# Mutating a minibinder against a Spongiibacteraceae STAS domain-containing protein

Target sequence: MIAGKILAADHQGTFVIKLVGDVRLTLCTTIDDYFDTMFCCTNFVGVVIDLSAVEGIDSTSLGLLAKLAIRAKRTYQLMPIVWCPNPDILRLLESMGFHQIFDIREALELTNEELDELAVKAADEASTRSKIIEAHRVLMNMNEKNRETFASLMSTLETC

Starting binder sequence: EKYYIKKNWTEKTKNDDFNLYAFIFFYEKDGKLRTYFYIELTPKDSKFDEEKVLEEFEEYVKQ

Computed backbone of the complex, before any changes:
Amino acid sequence: MIAGKILAADHQGTFVIKLVGDVRLTLCTTIDDYFDTMFCCTNFVGVVIDLSAVEGIDSTSLGLLAKLAIRAKRTYQLMPIVWCPNPDILRLLESMGFHQIFDIREALELTNEELDELAVKAADEASTRSKIIEAHRVLMNMNEKNRETFASLMSTLETC
Amino acid sequence: EKYYIKKNWTEKTKNDDFNLYAFIFFYEKDGKLRTYFYIELTPKDSKFDEEKVLEEFEEYVKQ
């Protein structure tokens, strides 16, 4: 399994963010900080999350993607596009209710060849814990199934 | 270096679609108490290798 990485491009406010390989919570600061940068863009038009090269993705990363979708709706009344041709990853997204907050496409033609890899940002342990908690709270607030799924984990995270 | 493990196995995360495994390691390095998190979603019918988690933690602590 390929170690996870994130590539991104900004084409005059149209963002493409590509996740590659085994995407785990070690990338949470890198992802979340890039999202903050994107939403500070004054000419924001939209965003496509390219999951076509994802081999695995954890619940923290999923929660940060959900946070992105909620911010896009709140700030711009936009629904981000997710490109997800892998049926195993698609099943995971649908089990979390992502079809409610993303325009999920199994097929999408992207011609952008100029994606840049984001440098992995080191984060202290308190900041990482805070992002893990936030990501799972976002997932839990999406629906009752997610709340039940993550309740025990959240209780543990909040008391450690 | 000293450490101990607090982990969380939730039976609800073995729902129709996936299993959720979470491990929280507390350890001491350079006189500071530190935390390492491991959280993984696995396909319902897959086996989980807990020794892999410990190996990844031990490599992480060496950094």

The site on this STAS domain-containing protein was largely helical. It combined nonpolar residues, including L92, M96, F150, L153 and L157, with charged ones such as E125 and K145, while loops supplied R24, L25 and D58. The 63-residue binder met this surface mainly through three strands.

All structures and binding effects described here were computed, and none was measured. Each round mutated the best design so far, the incumbent, and was judged against it.

## Round 1: F18→L/L41→M

With F18→L/L41→M, predicted affinity decreased. Binder F18, on strand 2, had rested against target L92, S95, M96 and T149, and L41, on strand 3, against D58, S59 and L92. The mutant could not be placed reliably. Both replacements were nonpolar, suggesting that shape mattered at one or both positions.

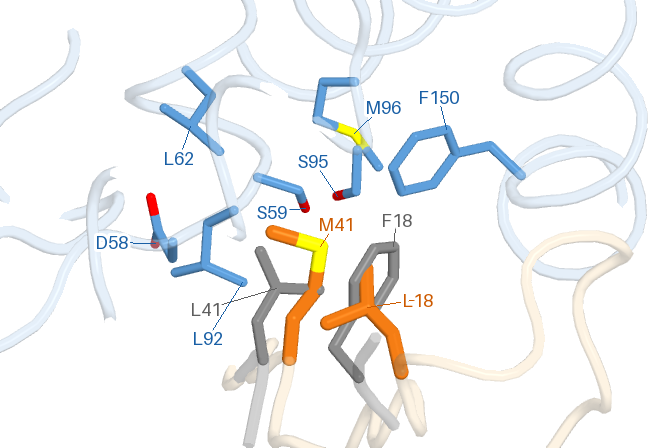
F18→L/L41→M near target D58, S59, L92 and M96, with old side chains gray, new ones orange and target residues blue. Throughout, dashed lines are the polar contacts of just the one model drawn; some don't hold up in repeat predictions, and the text doesn't count them.

## Round 2: L20→D/F26→S

Predicted binding was weaker after L20→D/F26→S. On strand 2, binder L20 had lain against target F150 and L153, and F26 against C160. Two hydrophobic side chains became small and polar, and the binding geometry became uncertain.

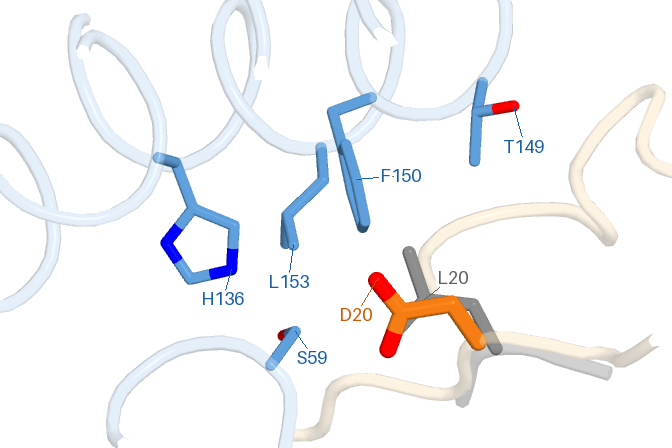
L20→D near target F150 and L153.

## Round 3: N8→S/L20→F

The calculation strongly disfavored N8→S/L20→F. Binder N8, on strand 1, had made no persistent contact, so suspicion fell on the ring at position 20, which may have been too bulky beside target F150 and L153. No dependable complex emerged to check this.

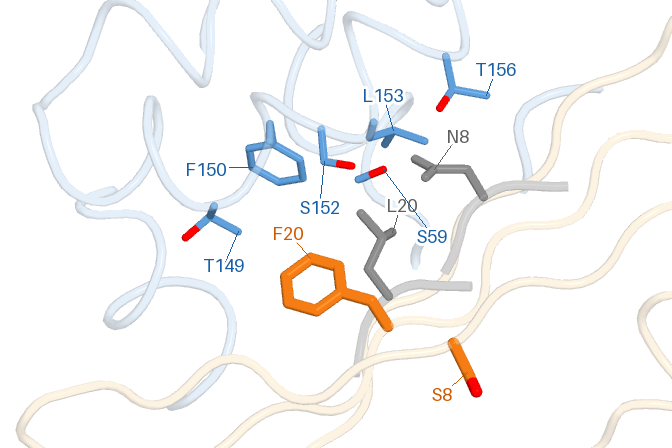
N8→S/L20→F, with target T149, F150 and L153.

## Round 4: L20→D

On its own, L20→D was predicted to be harmful, so round 2's serine was not needed for a loss. The binder's placement was again unresolved. A carboxylate beside target F150 and L153 would probably shed water without gaining a compensating partner.

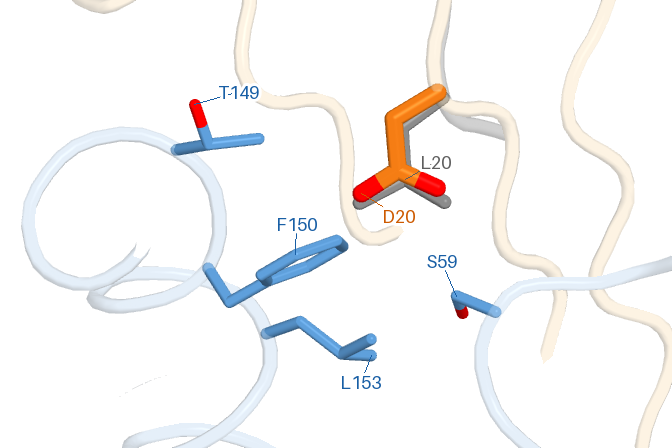
L20→D beside target S59, T149, F150 and L153.

## Round 5: L20→W/I39→W

The modelled interaction got weaker with L20→W/I39→W. Binder L20 and strand 3's I39 had both touched target L153, with I39 also reaching L25. Two indole rings may have crowded this shared patch, though no trustworthy arrangement was obtained.

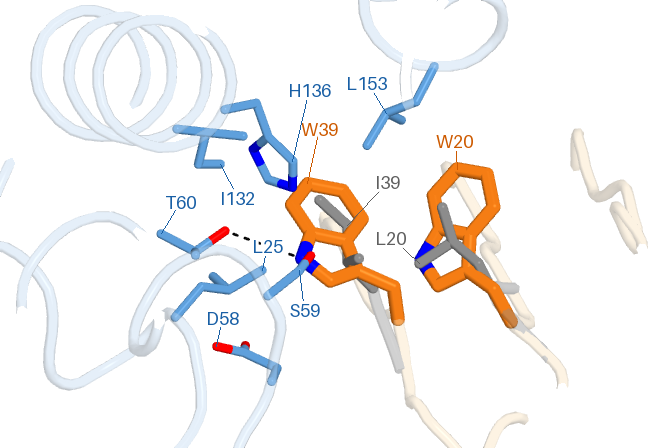
L20→W/I39→W near target L25, I132 and L153.

## Round 6: L41→T

L41→T lowered predicted affinity and left the complex poorly defined. Threonine, shorter and more polar, plausibly could not fill the space that the binder's leucine had occupied among target D58, S59 and L92.

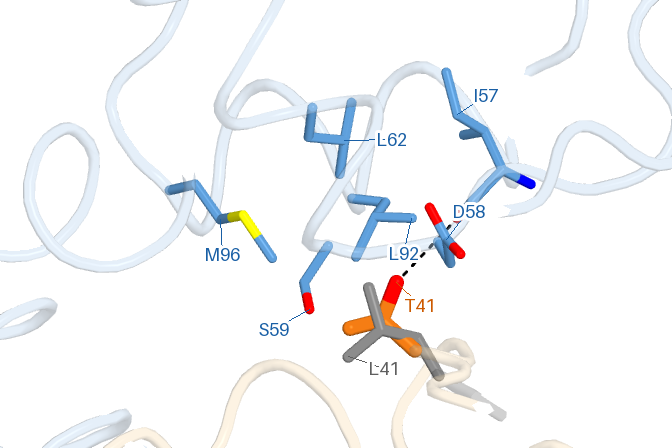
L41→T near target D58, S59 and L92.

## Round 7: F37→Y/P43→L

Predicted affinity increased with F37→Y/P43→L, and this design became the incumbent. Both mutations lay on strand 3. Binder Y37 kept the phenylalanine's contacts with target L25, R129, I132 and L157. P43 had made no lasting contact, whereas L43 reached target D88, R91 and L92. The added packing offered the likelier explanation, but neither mutation was tested alone.

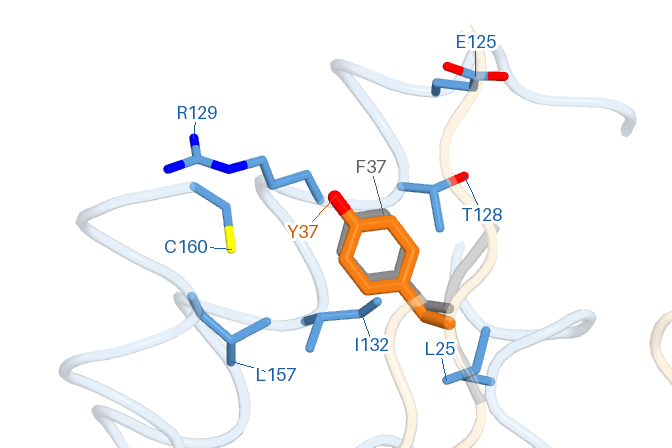
F37→Y near target L25, R129, I132 and L157.

## Round 8: Y37→F/L41→F

Y37→F/L41→F made predicted binding much weaker, with no credible placement. The first mutation merely restored a residue that had packed well in the starting binder. The second therefore seemed more responsible, perhaps because a rigid ring fitted poorly where L41 now met target S59 and M96.

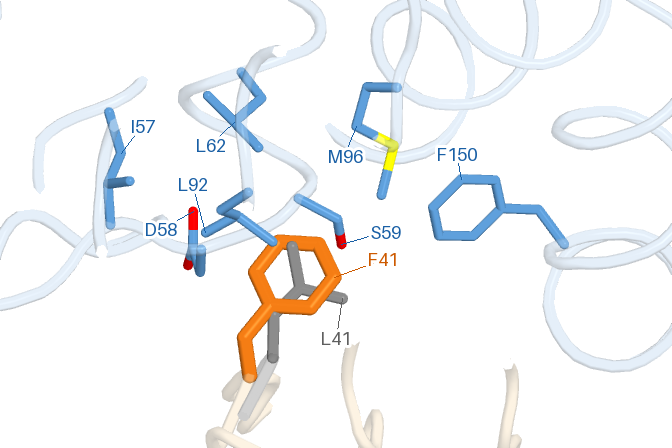
L41→F near target S59, L92 and M96.

## Round 9: E40→F

E40→F was predicted to be very harmful. Binder E40, on strand 3, had formed a salt bridge with target R24, which an uncharged ring could not replace. The mutant had no well-defined binding mode, consistent with that charge pair helping to anchor the strand.

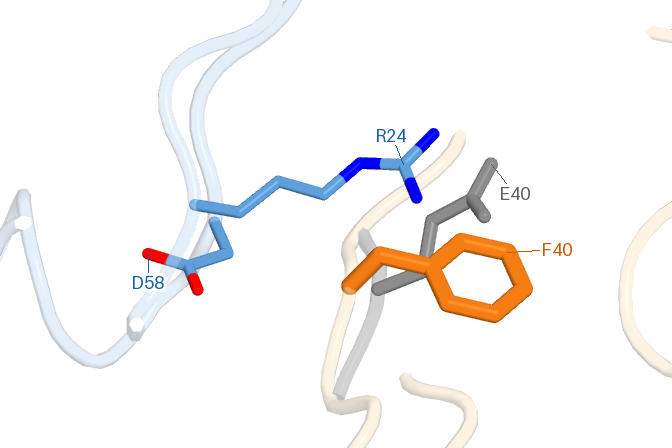
E40→F beside target R24 and D58.

## Round 10: F18→Q/L20→A

Predicted affinity fell sharply with F18→Q/L20→A, and the model could not settle the binder's position. Together, binder F18 and L20 had covered a patch running from target L92 and M96 to F150 and L153. A polar amide and a methyl group presumably covered it poorly.

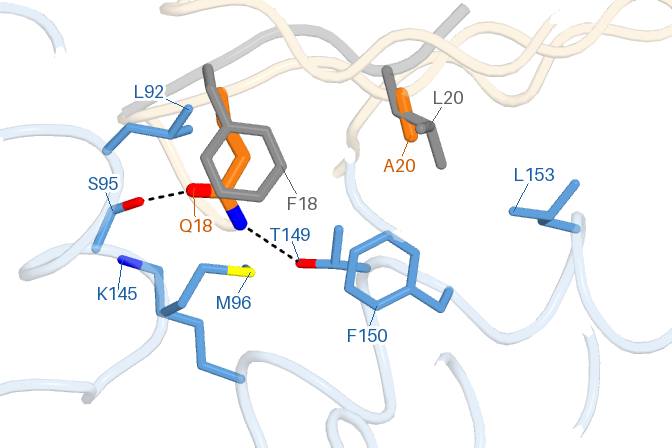
F18→Q/L20→A near target L92, M96, F150 and L153.

## Round 11: T13→L/Y38→G

T13→L/Y38→G was heavily disfavored by the calculation, which gave no reliable complex. Binder T13, on strand 1, had touched target T149, while Y38, on strand 3, had lain against target R24 and hydrogen-bonded to it. Glycine removed that side chain and may also have loosened the strand. Leucine, unlike threonine, lacked the β-branching that suits strands.

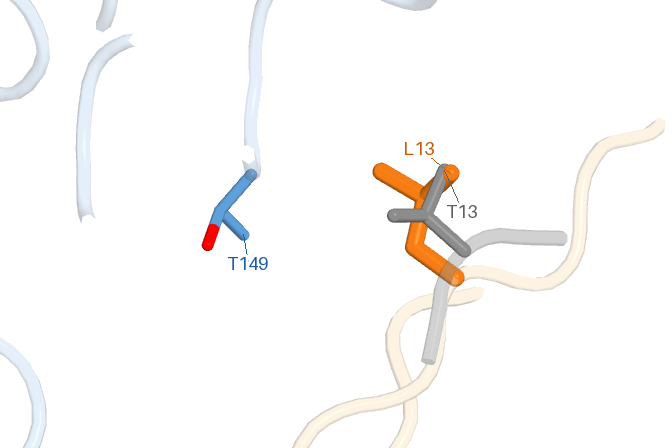
T13→L beside target T149.

## Round 12: T13→I/Y38→N

With T13→I/Y38→N, the modelled interaction got stronger, and both mutations were carried forward. Binder I13 stayed against target T149, retaining β-branching while adding nonpolar surface. N38 only grazed target R24, but binder E40 now packed against that arginine. A hydrogen bond from binder N15 to target T149 disappeared.

The tyrosine's hydrogen bond was thus dispensable here, suggesting that round 11 had suffered from glycine or leucine specifically. The contacts did not clearly explain the gain.

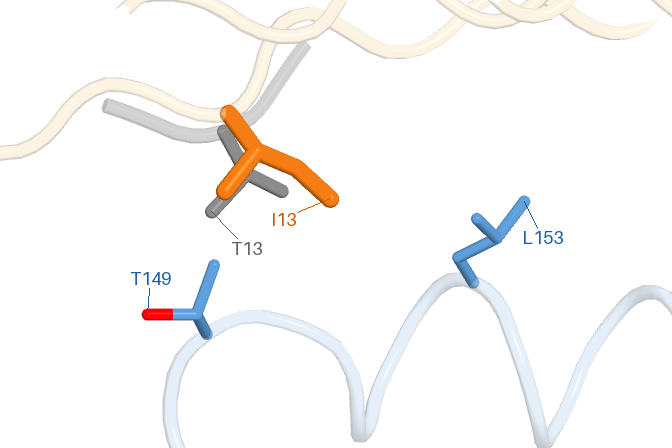
T13→I near target T149 and L153.

## Round 13: E11→V

E11→V was predicted to be helpful and gave a new incumbent. On strand 1, the binder traded a hydrogen bond to target S152 for packing against L153 and T156. Binder W9 shifted from target L153 to C160, with which binder F26 lost contact. Covering nonpolar helix surface with a strand-friendly valine was apparently worth more than the polar bond.

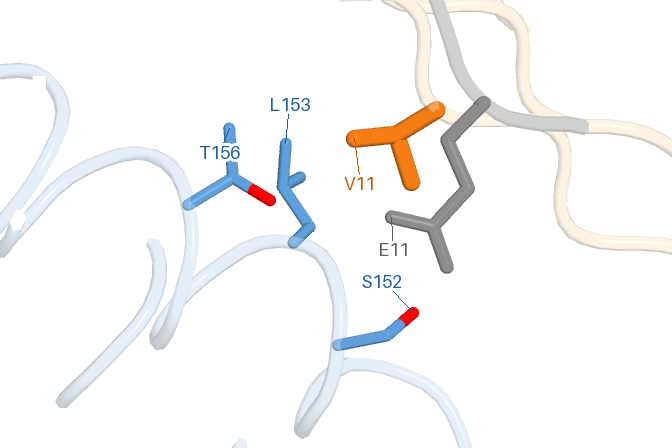
E11→V near target S152, L153 and T156.

## Round 14: I24→K/L41→N

Predicted binding was far weaker with I24→K/L41→N. Binder I24, on strand 2, had touched target C160, and L41 had met D58, S59 and M96. Charged and polar groups probably suited these packing roles badly, but the modelled complex was too uncertain to apportion blame.

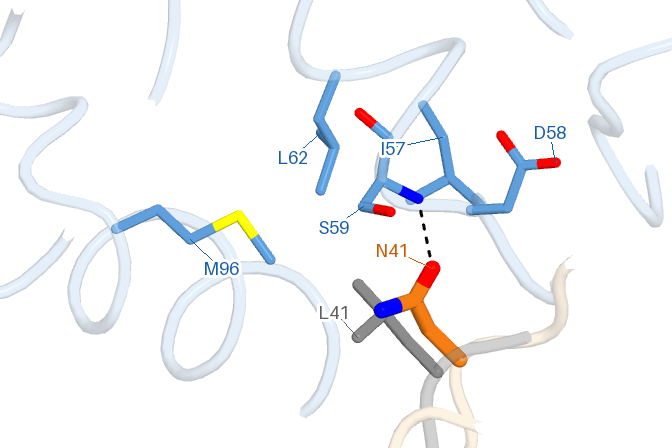
L41→N near target D58, S59 and M96.

## Round 15: L20→F/I24→V

L20→F/I24→V greatly decreased predicted affinity. Binder F20 kept target F150 and L153 and also reached S59, while the shorter V24 lost its hold on C160. Elsewhere, binder T35 lost a hydrogen bond to target E125, and binder E56 approached the like-charged target D22. The larger ring may have displaced the sheet, although the valine could also have contributed.

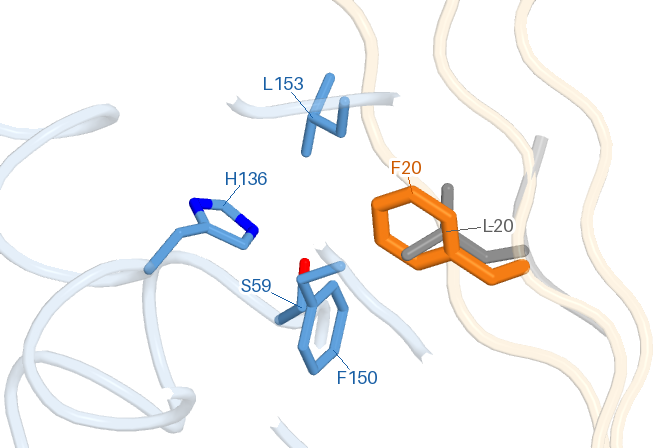
L20→F near target S59, F150 and L153.

## Round 16: L20→M/A22→Q

The modelled interaction got much weaker with L20→M/A22→Q, and no convincing pose remained. Binder A22, on strand 2, had only brushed target L153, so glutamine may have introduced polar bulk where little room existed. Flexible methionine may also have matched target F150 and L153 less well than leucine.

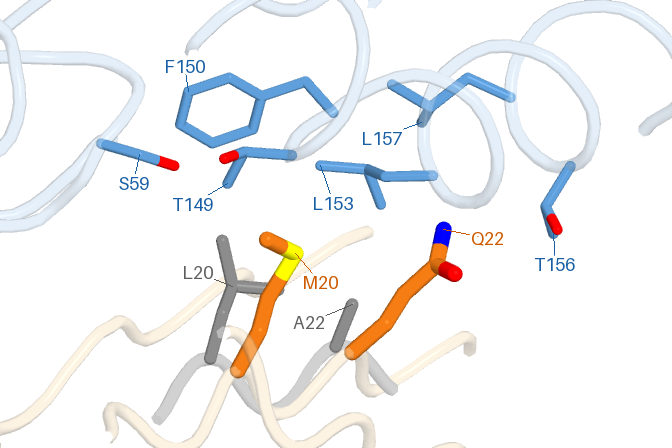
L20→M/A22→Q near target F150, L153, T156 and L157.

## The resulting design

The best design was that of round 13, carrying E11→V/T13→I/F37→Y/Y38→N/P43→L. Its interface was modelled with confidence, and its predicted binding was much stronger than that of the starting binder.

Final binder sequence: EKYYIKKNWTVKIKNDDFNLYAFIFFYEKDGKLRTYYNIELTLKDSKFDEEKVLEEFEEYVKQ

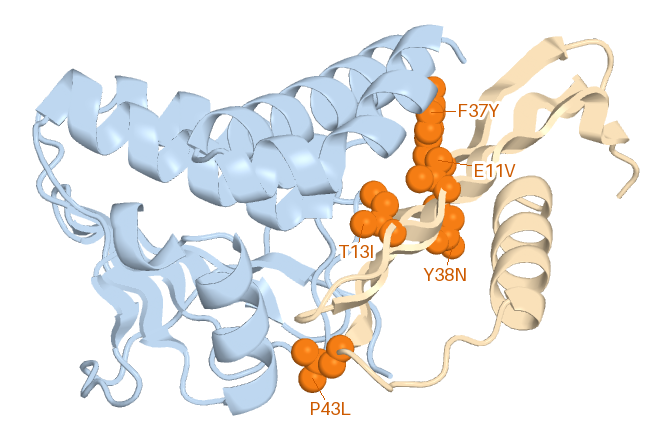
The whole final complex, with the target pale blue, the binder pale orange and side chains that differ from the start as orange spheres.

## What this target wants from a binder

The predictions favored a closely fitted hydrophobic sheet face. At its center, binder F18 covered target L92 and M96, L20 met F150 and L153, and L41 lay against D58, S59 and M96. Every design that replaced one of these was disfavored, even with nonpolar substitutes, although only L20 and L41 were mutated alone. Around them, the favored designs kept an aromatic ring at binder position 37 against target R129, I132 and L157, with I39 on target L25 and I24 on target C160.

Predicted gains came with aliphatic side chains around this core: binder V11 on target L153 and T156, I13 on target T149, and L43 on target D88 and L92. Only the valine's benefit was isolated.

Among polar contacts, the calculation favored keeping an acidic residue at binder position 40, opposite target R24. Salt bridges from binder E56 to target R24 and from binder D17 to target K145 also persisted, as did hydrogen bonding from binder T35 to target E125, though these were not tested directly. The predictions argued against polar or oversized side chains in the core, against losing the charge of E40 and, more tentatively, against glycine within a contacting strand.